# Side-chain recognition of an HNH endonuclease by a minibinder

A protein surface that mixes hydrocarbon with charge poses an awkward chemical problem. Covering nonpolar groups releases water favorably, but covering polar groups is costly unless the binder supplies replacement partners. The site considered here, a stretch of helices and loops on an HNH endonuclease from a Pseudonocardiales bacterium, presents both kinds of group to a 63-residue minibinder.

Target sequence: MSRRVLWLAALLALTGCATTPDADVTAVIATSAPGPVSAGTPTVLAAESCRVLDGRADARCTPGALNPDITQDTIHSTICAPGWIDTVTPPASYGTALKLQQMRDFGETGSPLNYKEDHLIPLSIGGAPRDPHNLFPQPTAKTTEKEDLEDHLYKAVCSGQMTLTAAQATMRHDWTH

Starting binder: MKFKSKKEYREKLIDALNIIAINYKKEYGGGDDDFDEDVDEDVDYKYSLRDAIRMLIDFLKQA

Modelled complex:
Amino acid sequence: MSRRVLWLAALLALTGCATTPDADVTAVIATSAPGPVSAGTPTVLAAESCRVLDGRADARCTPGALNPDITQDTIHSTICAPGWIDTVTPPASYGTALKLQQMRDFGETGSPLNYKEDHLIPLSIGGAPRDPHNLFPQPTAKTTEKEDLEDHLYKAVCSGQMTLTAAQATMRHDWTH
Amino acid sequence: MKFKSKKEYREKLIDALNIIAINYKKEYGGGDDDFDEDVDEDVDYKYSLRDAIRMLIDFLKQA
């Protein structure tokens, strides 16, 4: 018997919605929603986010922090030494957790499994291993292209064909060009 | 199979399992330790443990 009374209360709530059509005429500025789906953060209304565009990180969030132990003078005892990069590689779980937080903060709405947490400046040319300012959620479709460039830069640095600083600048400025 | 290599498959599986572990910690207080002590406890995400398990099941069905 009490369930029928609850139904009557719900119907009264619906009656209140019928008066809103006139407010729509006032052109309450939000007549069109921004983009597909709001990320659910306060920054959606600002239309500002650190979203990855065409595989490029946003420098406001991911400027490309460096490992301070890696300098031109130390490359042969560090990044160019066999096995050294593995000693500074973060656990996979660290990358996963940061990816989830960054996707939320940057307004990325896709499945996390379509993204790989990526270093803007790779460890192989002296990028910071764990600094969030060197990490971003890379769409997996872009990972092969970036890895090929990173391998080329690594070989050029360790052979003396390119300076460490020049390789790092290549990744910071727009690695897609 | 959608994956280019067994390495890519393994990495995505590990990633899915880590998502489940993070959800478990979020919902149940994480027991004694997280799987990685360096993980920020303020990590927040937009889906539940049930969603993470569903994603893993769907991923495994692709293999």

All structures and binding outcomes below are predicted by computation, and none has been measured. Every edit is in the binder, and each mutant is built on the best design so far and compared with it.

## The binder's first helix and connecting loop

The first mutant, A16I+E41I, alters helix 1 and the loop of a starting design that has no reliable pose, and hence no assignable contacts. It produces tighter predicted binding and is carried forward. Ile16 now rests on the target's Leu113, and Ile41 on its Ala97, Leu98 and Gln101. The isoleucines plausibly provide two separate nonpolar footholds, although their contributions cannot be separated.

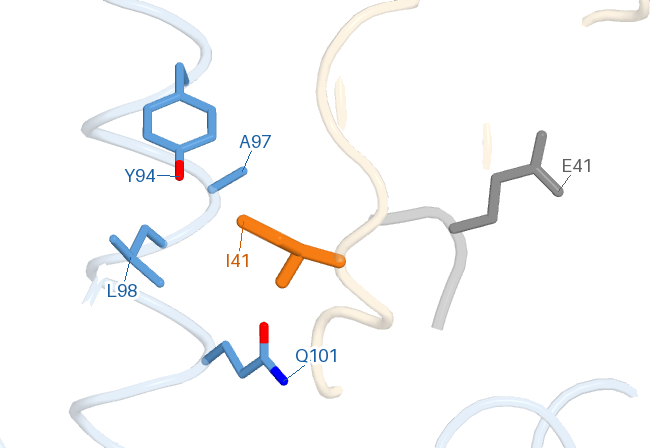
E41I beside target Tyr94, Ala97, Leu98 and Gln101, with the old side chain gray, the new one orange and target residues blue. Here and below, any dashes link polar atoms that lie close in one sampled model; the discussion ignores those that don't recur across predictions.

I16L+D38S+Y47R replaces Ile16, which meets target Leu113, Asp38, which pairs with target Arg130, and Tyr47, which lies on target Pro112. The predicted verdict is detrimental. No credible pose remains, perhaps because a salt bridge and an aromatic contact are removed together.

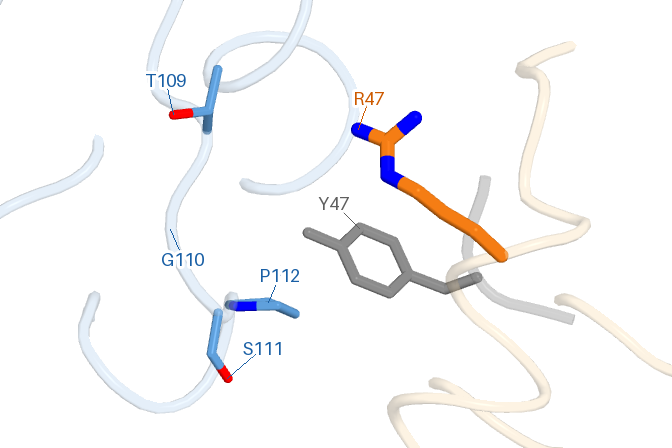
Y47R near the target loop from Thr109 to Pro112.

In N18A+I19L+Y45L, the original Asn18 touches target Ser93 and Thr96, Ile19 touches target Leu100 and Pro112, and Tyr45 has no lasting partner. The mutant is predicted to underperform the best design so far. Its placement becomes uncertain, and the earlier contacts do not reveal why.

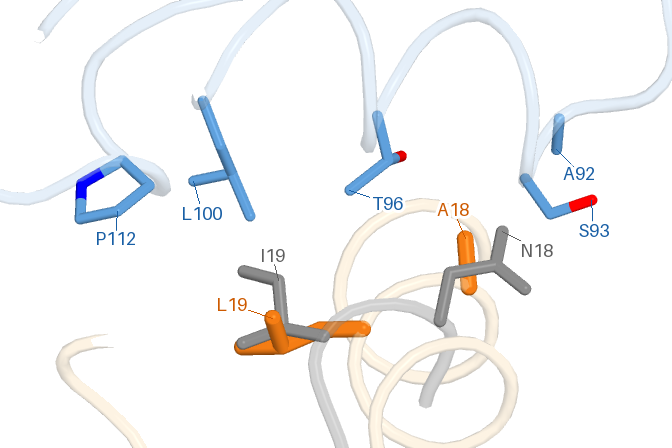
N18A and I19L with target Ala92, Ser93, Thr96, Leu100 and Pro112.

N18A+N23I+D51Q again shortens Asn18, beside target Ser93 and Thr96, and changes two residues without stable contacts. Modelled binding is tighter, and all three edits are kept. In a shifted pose, Ala18 meets target Thr96, Gln51 reaches target Leu100 and Pro112, and Ile23 remains unengaged. Removing a charge at position 51 may ease the approach to this nonpolar surface.

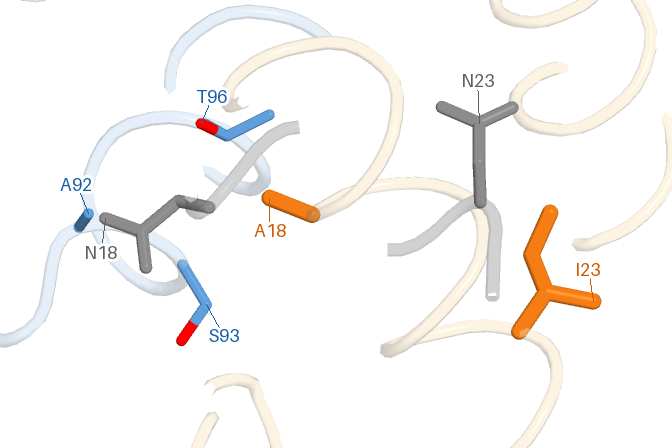
N18A and N23I with target Ala92, Ser93 and Thr96.

I19L+S48L changes Ile19, now against target Thr96 and Leu100, and Ser48, which grazes Leu100. The computed effect is beneficial, and the pair is retained. Leu19 keeps only the Leu100 contact and Leu48 still just brushes it, but the binder moves, pairing its Glu11 with target Lys116 and setting its Ile22 on Thr96. Other contacts are lost, so the gain has no simple explanation. N18A and I19L both appeared earlier in a poorer mutant, which shows how much context matters.

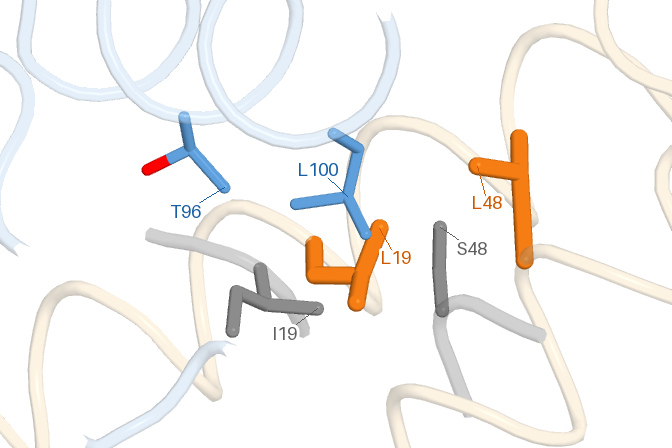
I19L and S48L with target Thr96 and Leu100.

## Polar and nonpolar contacts along the helices

K12Y+D58P replaces Lys12, which lies against target Leu113, and Asp58, which hydrogen-bonds to target Ser111. The mutant is predicted to fall far short of the best design so far. It has no dependable pose. Proline lacks a backbone amide hydrogen and probably distorts helix 2, though the tyrosine may also contribute.

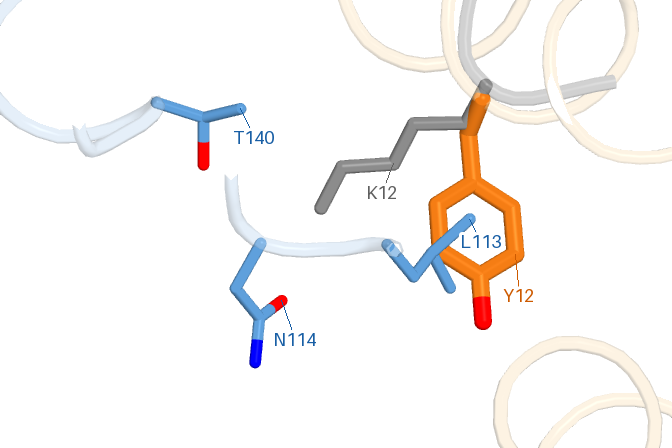
K12Y near target Leu113, Asn114 and Thr140.

E11I+L48S alters Glu11, the partner of target Lys116, and Leu48, at the edge of target Leu100. It gives looser predicted binding. Ile11 finds no partner and Ser48 still skims Leu100, while a change of pose breaks the salt bridges from binder Lys7 to target Glu147 and from binder Asp38 to target Arg130. The cost may lie in this wider loss of charge pairing.

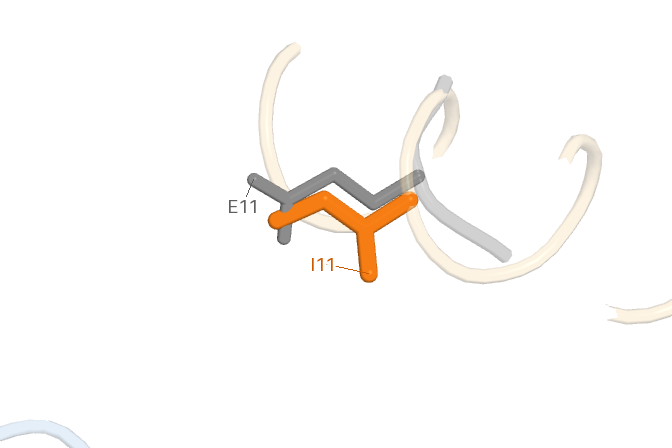
The binder side chains exchanged in E11I.

D15N+A18K changes Asp15, which hydrogen-bonds to target Thr96 and forms a salt bridge with target Lys99, and Ala18, also against Thr96. The predicted verdict is strongly detrimental. The complex is no longer well defined. Asparagine cannot balance the charge of Lys99, and a lysine at position 18 would add bulk and positive charge nearby.

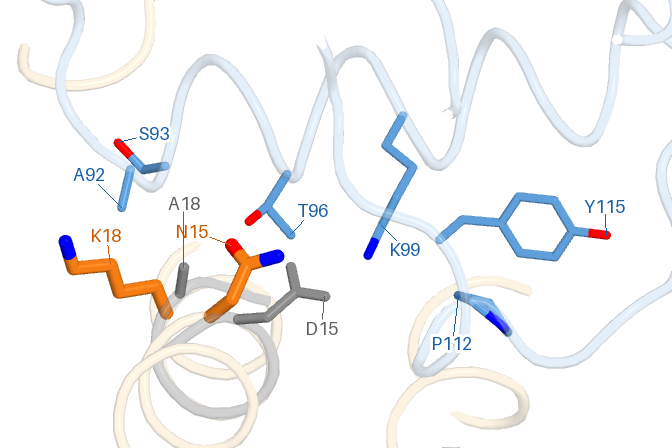
D15N and A18K with target residues including Thr96 and Lys99.

K12E+D38E+D42S involves Lys12 on target Leu113, Asp38 on target Tyr94 and Arg130, and Asp42, whose link to target Gln101 is a backbone hydrogen bond. In the prediction it greatly underperforms the best design so far. No pose can be trusted. Charge reversal at position 12, a longer acid at 38 and altered loop geometry are all possible causes.

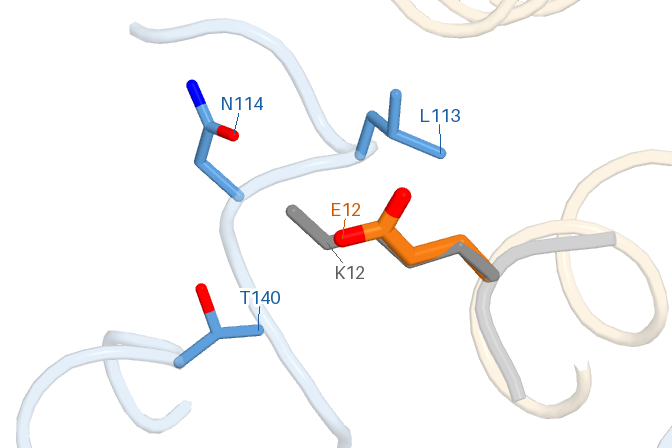
K12E near target Leu113, Asn114 and Thr140.

D42S+M55I repeats the edit at Asp42, bonded to target Gln101, and replaces Met55, which covers target Pro112 and Leu113. Expected binding is much looser. Again no reliable complex emerges. Branched isoleucine may fit less well than flexible methionine, but D42S, shared with the previous mutant, is equally suspect.

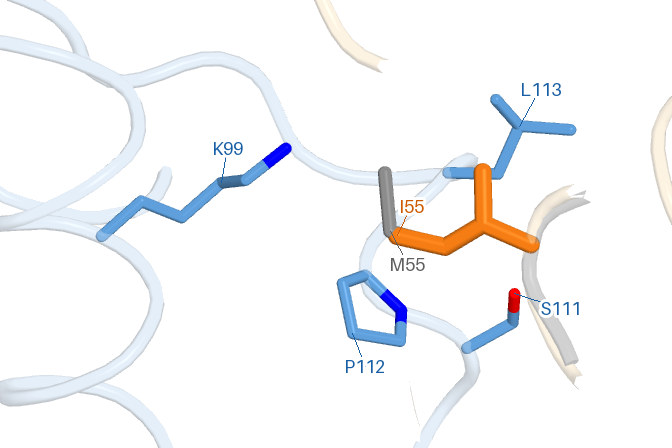
M55I with target Lys99, Ser111, Pro112 and Leu113.

## The binder surface facing the target helix

I41E+L48S restores two starting residues in place of Ile41, on target Ala97, and Leu48, marginally on target Leu100. The computed effect is detrimental. Neither replacement holds a contact, and the displaced loop loses its hydrogen bond to target Gln101 and its packing on target Arg104. A carboxylate is probably a poor neighbor for the methyl group of Ala97.

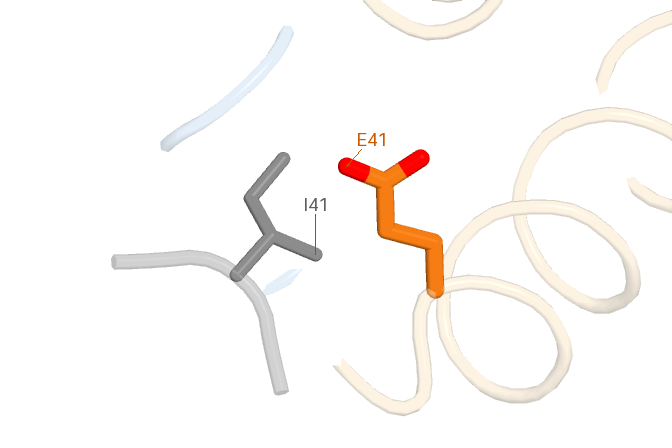
The binder side chains exchanged in I41E.

D15K+A18V+L19M alters Asp15, bound to target Thr96 and Lys99, Ala18, on Thr96, and Leu19, on target Leu100. The mutant is predicted to perform far below the best design so far. It lacks a convincing pose. Lys15 would face a like charge in Lys99, although the other edits could add crowding.

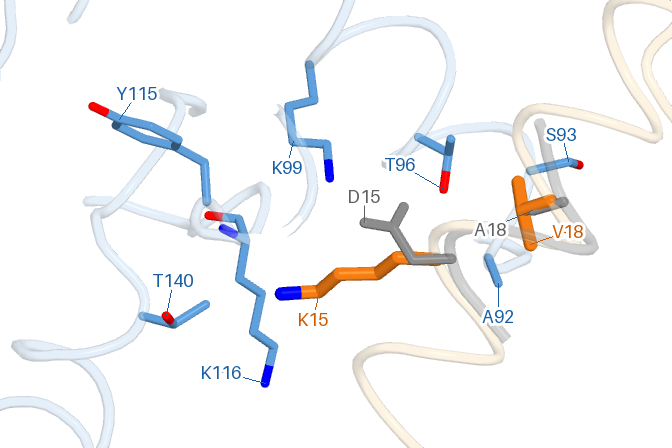
D15K and A18V with target residues including Thr96, Lys99 and Lys116.

I41E+V43A changes the loop residues that meet target Ala97 and Arg104, respectively. It yields much looser modelled binding. Both positions disengage, and the binder shifts, also losing contact with target Tyr94 and Gln101. The penalty exceeds that of I41E+L48S, suggesting that nonpolar bulk at position 43 helps seat the loop.

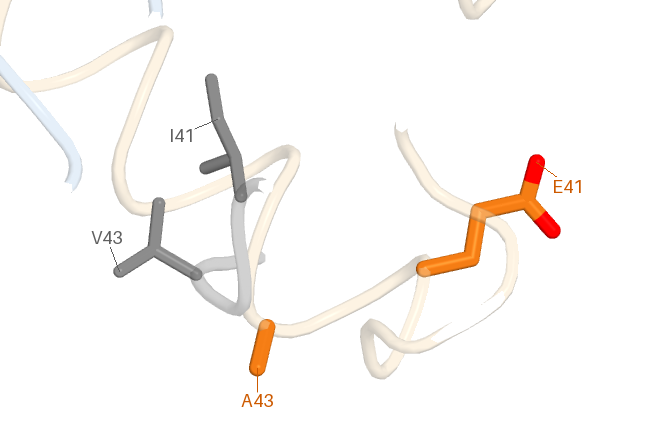
The binder side chains exchanged in I41E and V43A.

## Charged residues of the two helices

E11A+D58E replaces Glu11, paired with target Lys116, and Asp58, hydrogen-bonded to target Ser111. The predicted verdict is inconsequential, and the edits are not kept. Ala11 makes no steady contact, whereas Glu58 lies along target Ser111, Leu113 and Asn114, and binder Gln62 gains a hydrogen bond to Asn114. The Lys116 salt bridge is thus either dispensable or compensated.

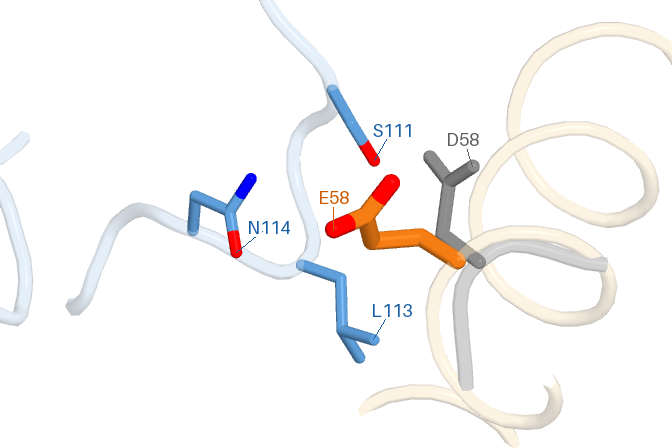
D58E with target Ser111, Leu113 and Asn114.

D15T+I53L changes Asp15, the partner of target Thr96 and Lys99, and Ile53, which has no regular contact. It is predicted to underperform the best design so far by a wide margin. Thr15 only grazes those partners, Leu53 stays unengaged, and the pose moves. Three different replacements of Asp15 have now accompanied large losses, implicating its carboxylate even though none was made alone.

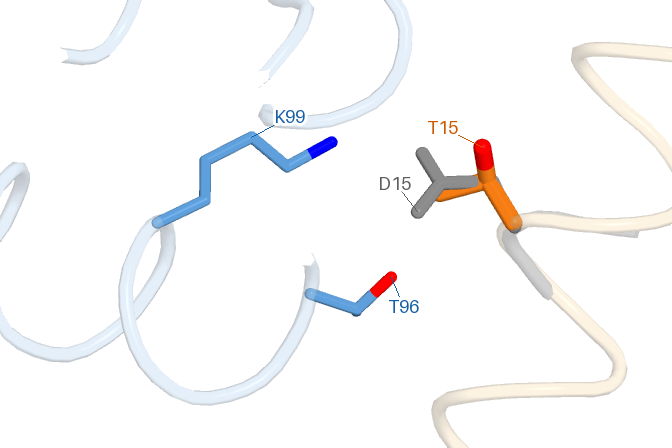
D15T with target Thr96 and Lys99.

## From the loop into the second helix

V43F+Y45L+K46P replaces Val43, against target Arg104, and two residues at the start of helix 2 that have no persistent contacts. Predicted binding is tighter, and all three edits are carried forward. Phe43 spans target Leu100, Gln101 and Arg104, while Leu45 and Pro46 remain unengaged. With the accompanying shift, binder Lys4 and Gln62 hydrogen-bond to the target's Thr140 backbone and Asn114, respectively, though some contacts near the loop are lost. The broad ring is a plausible source of the gain, and proline is generally easier to accommodate at a helix's start than within it.

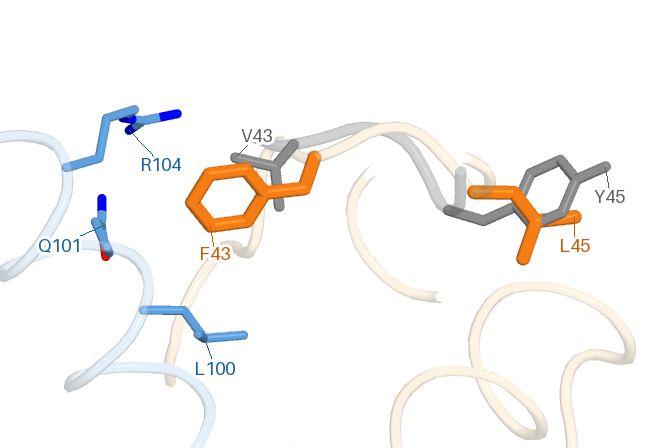
V43F and Y45L with target Leu100, Gln101 and Arg104.

R54Q+Q62H alters Arg54, which touches target Ser111 and hydrogen-bonds to the Thr109 backbone, and Gln62, bonded to target Asn114. The computed effect is detrimental. Neither new residue holds a contact, and the binder shifts. The replacements may lack the reach or geometry to engage this target loop.

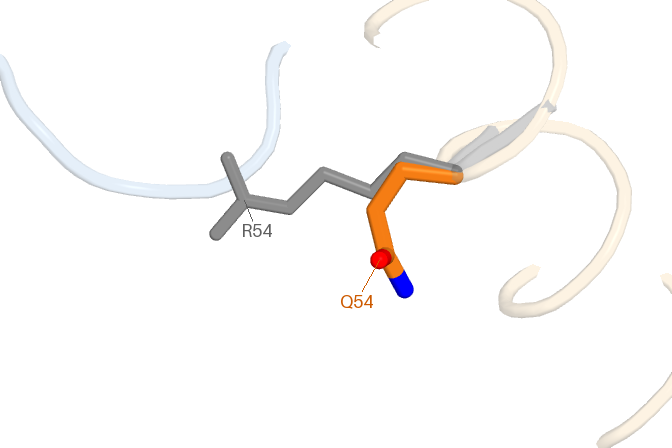
The binder side chains exchanged in R54Q.

E11W+L19Q+D36E changes Glu11, paired with target Lys116, Leu19, lightly touching target Thr96 and Leu100, and Asp36, which meets target Tyr94 and pairs with Arg130. In the model it fares far worse than the best design so far. No secure pose is found. A bulky indole, a polar amide beside Leu100 or a lengthened acid could each be responsible.

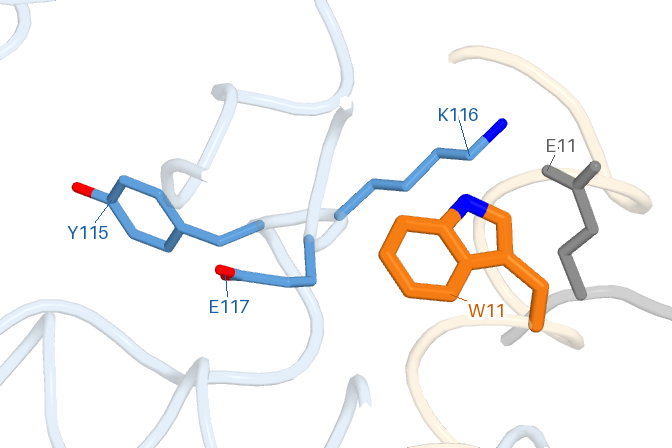
E11W near target Tyr115, Lys116 and Glu117.

D42N+R54K+F59W replaces Asp42, now linked to target Arg104 by a backbone hydrogen bond, Arg54, at target Thr109 and Ser111, and Phe59, on target Leu113. It produces about equivalent predicted binding and is not adopted. Despite a shift, Asn42 keeps the backbone bond, Lys54 still meets Ser111 and Trp59 covers Leu113. These conservative edits apparently preserve enough packing for the Thr109 hydrogen bond to be spared.

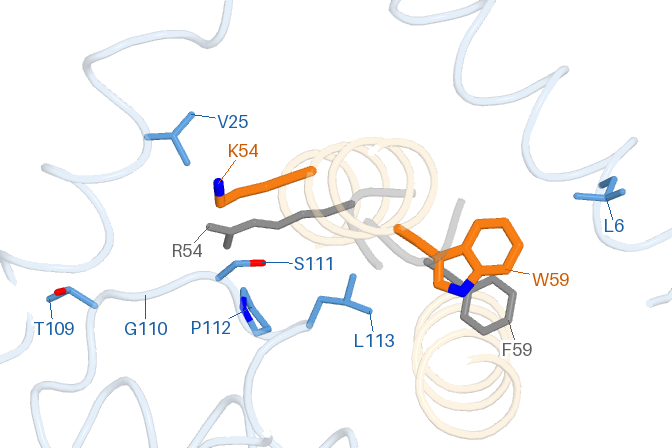
R54K and F59W with target residues including Thr109, Ser111 and Leu113.

## Requirements of the site

The best design overall carries A16I+N18A+I19L+N23I+E41I+V43F+Y45L+K46P+S48L+D51Q. It is predicted to bind far better than the starting design, with a confidently modelled interface.

Final binder: MKFKSKKEYREKLIDILALIAIIYKKEYGGGDDDFDEDVDIDFDLPYLLRQAIRMLIDFLKQA

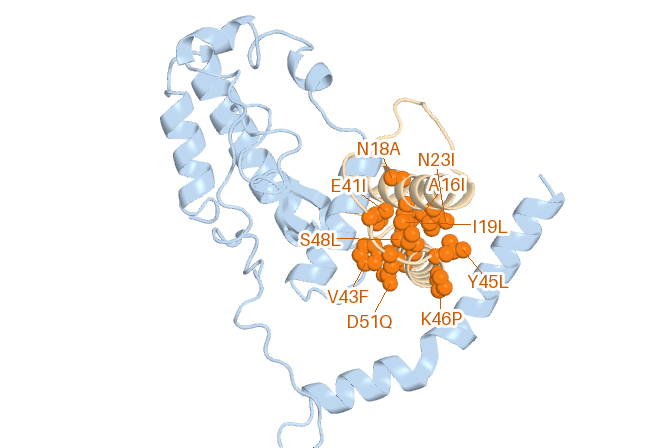
The final complex, with the target pale blue, the binder pale orange and side chains that differ from the start as orange spheres.

The predictions favor nonpolar cover over two regions. The target's Pro112 and Leu113 are met by binder Ile16, Met55 and Phe59, assisted by Lys12 and neutral Gln51. The target helix from Ala92 to Arg104 takes a small residue at binder position 18, aliphatic residues at 22, 39 and 41, and an aromatic ring at 43.

Among polar contacts, the best supported is binder Asp15 with target Thr96 and Lys99. The favored design also keeps Asp36 and Asp38 opposite target Arg130, a long basic residue at 54 beside target Ser111, and Gln62 at target Asn114. Positions 11, 42, 58 and 59 show some latitude.

The predictions disfavor removing the acid at 15, placing an acid at 41, shrinking 43 and inserting proline within helix 2. Replacing Lys12, enlarging Ala18 and introducing Ser42 also accompany large losses. Since every mutant combines several edits, these preferences remain inferences, firmest where different mutants agree.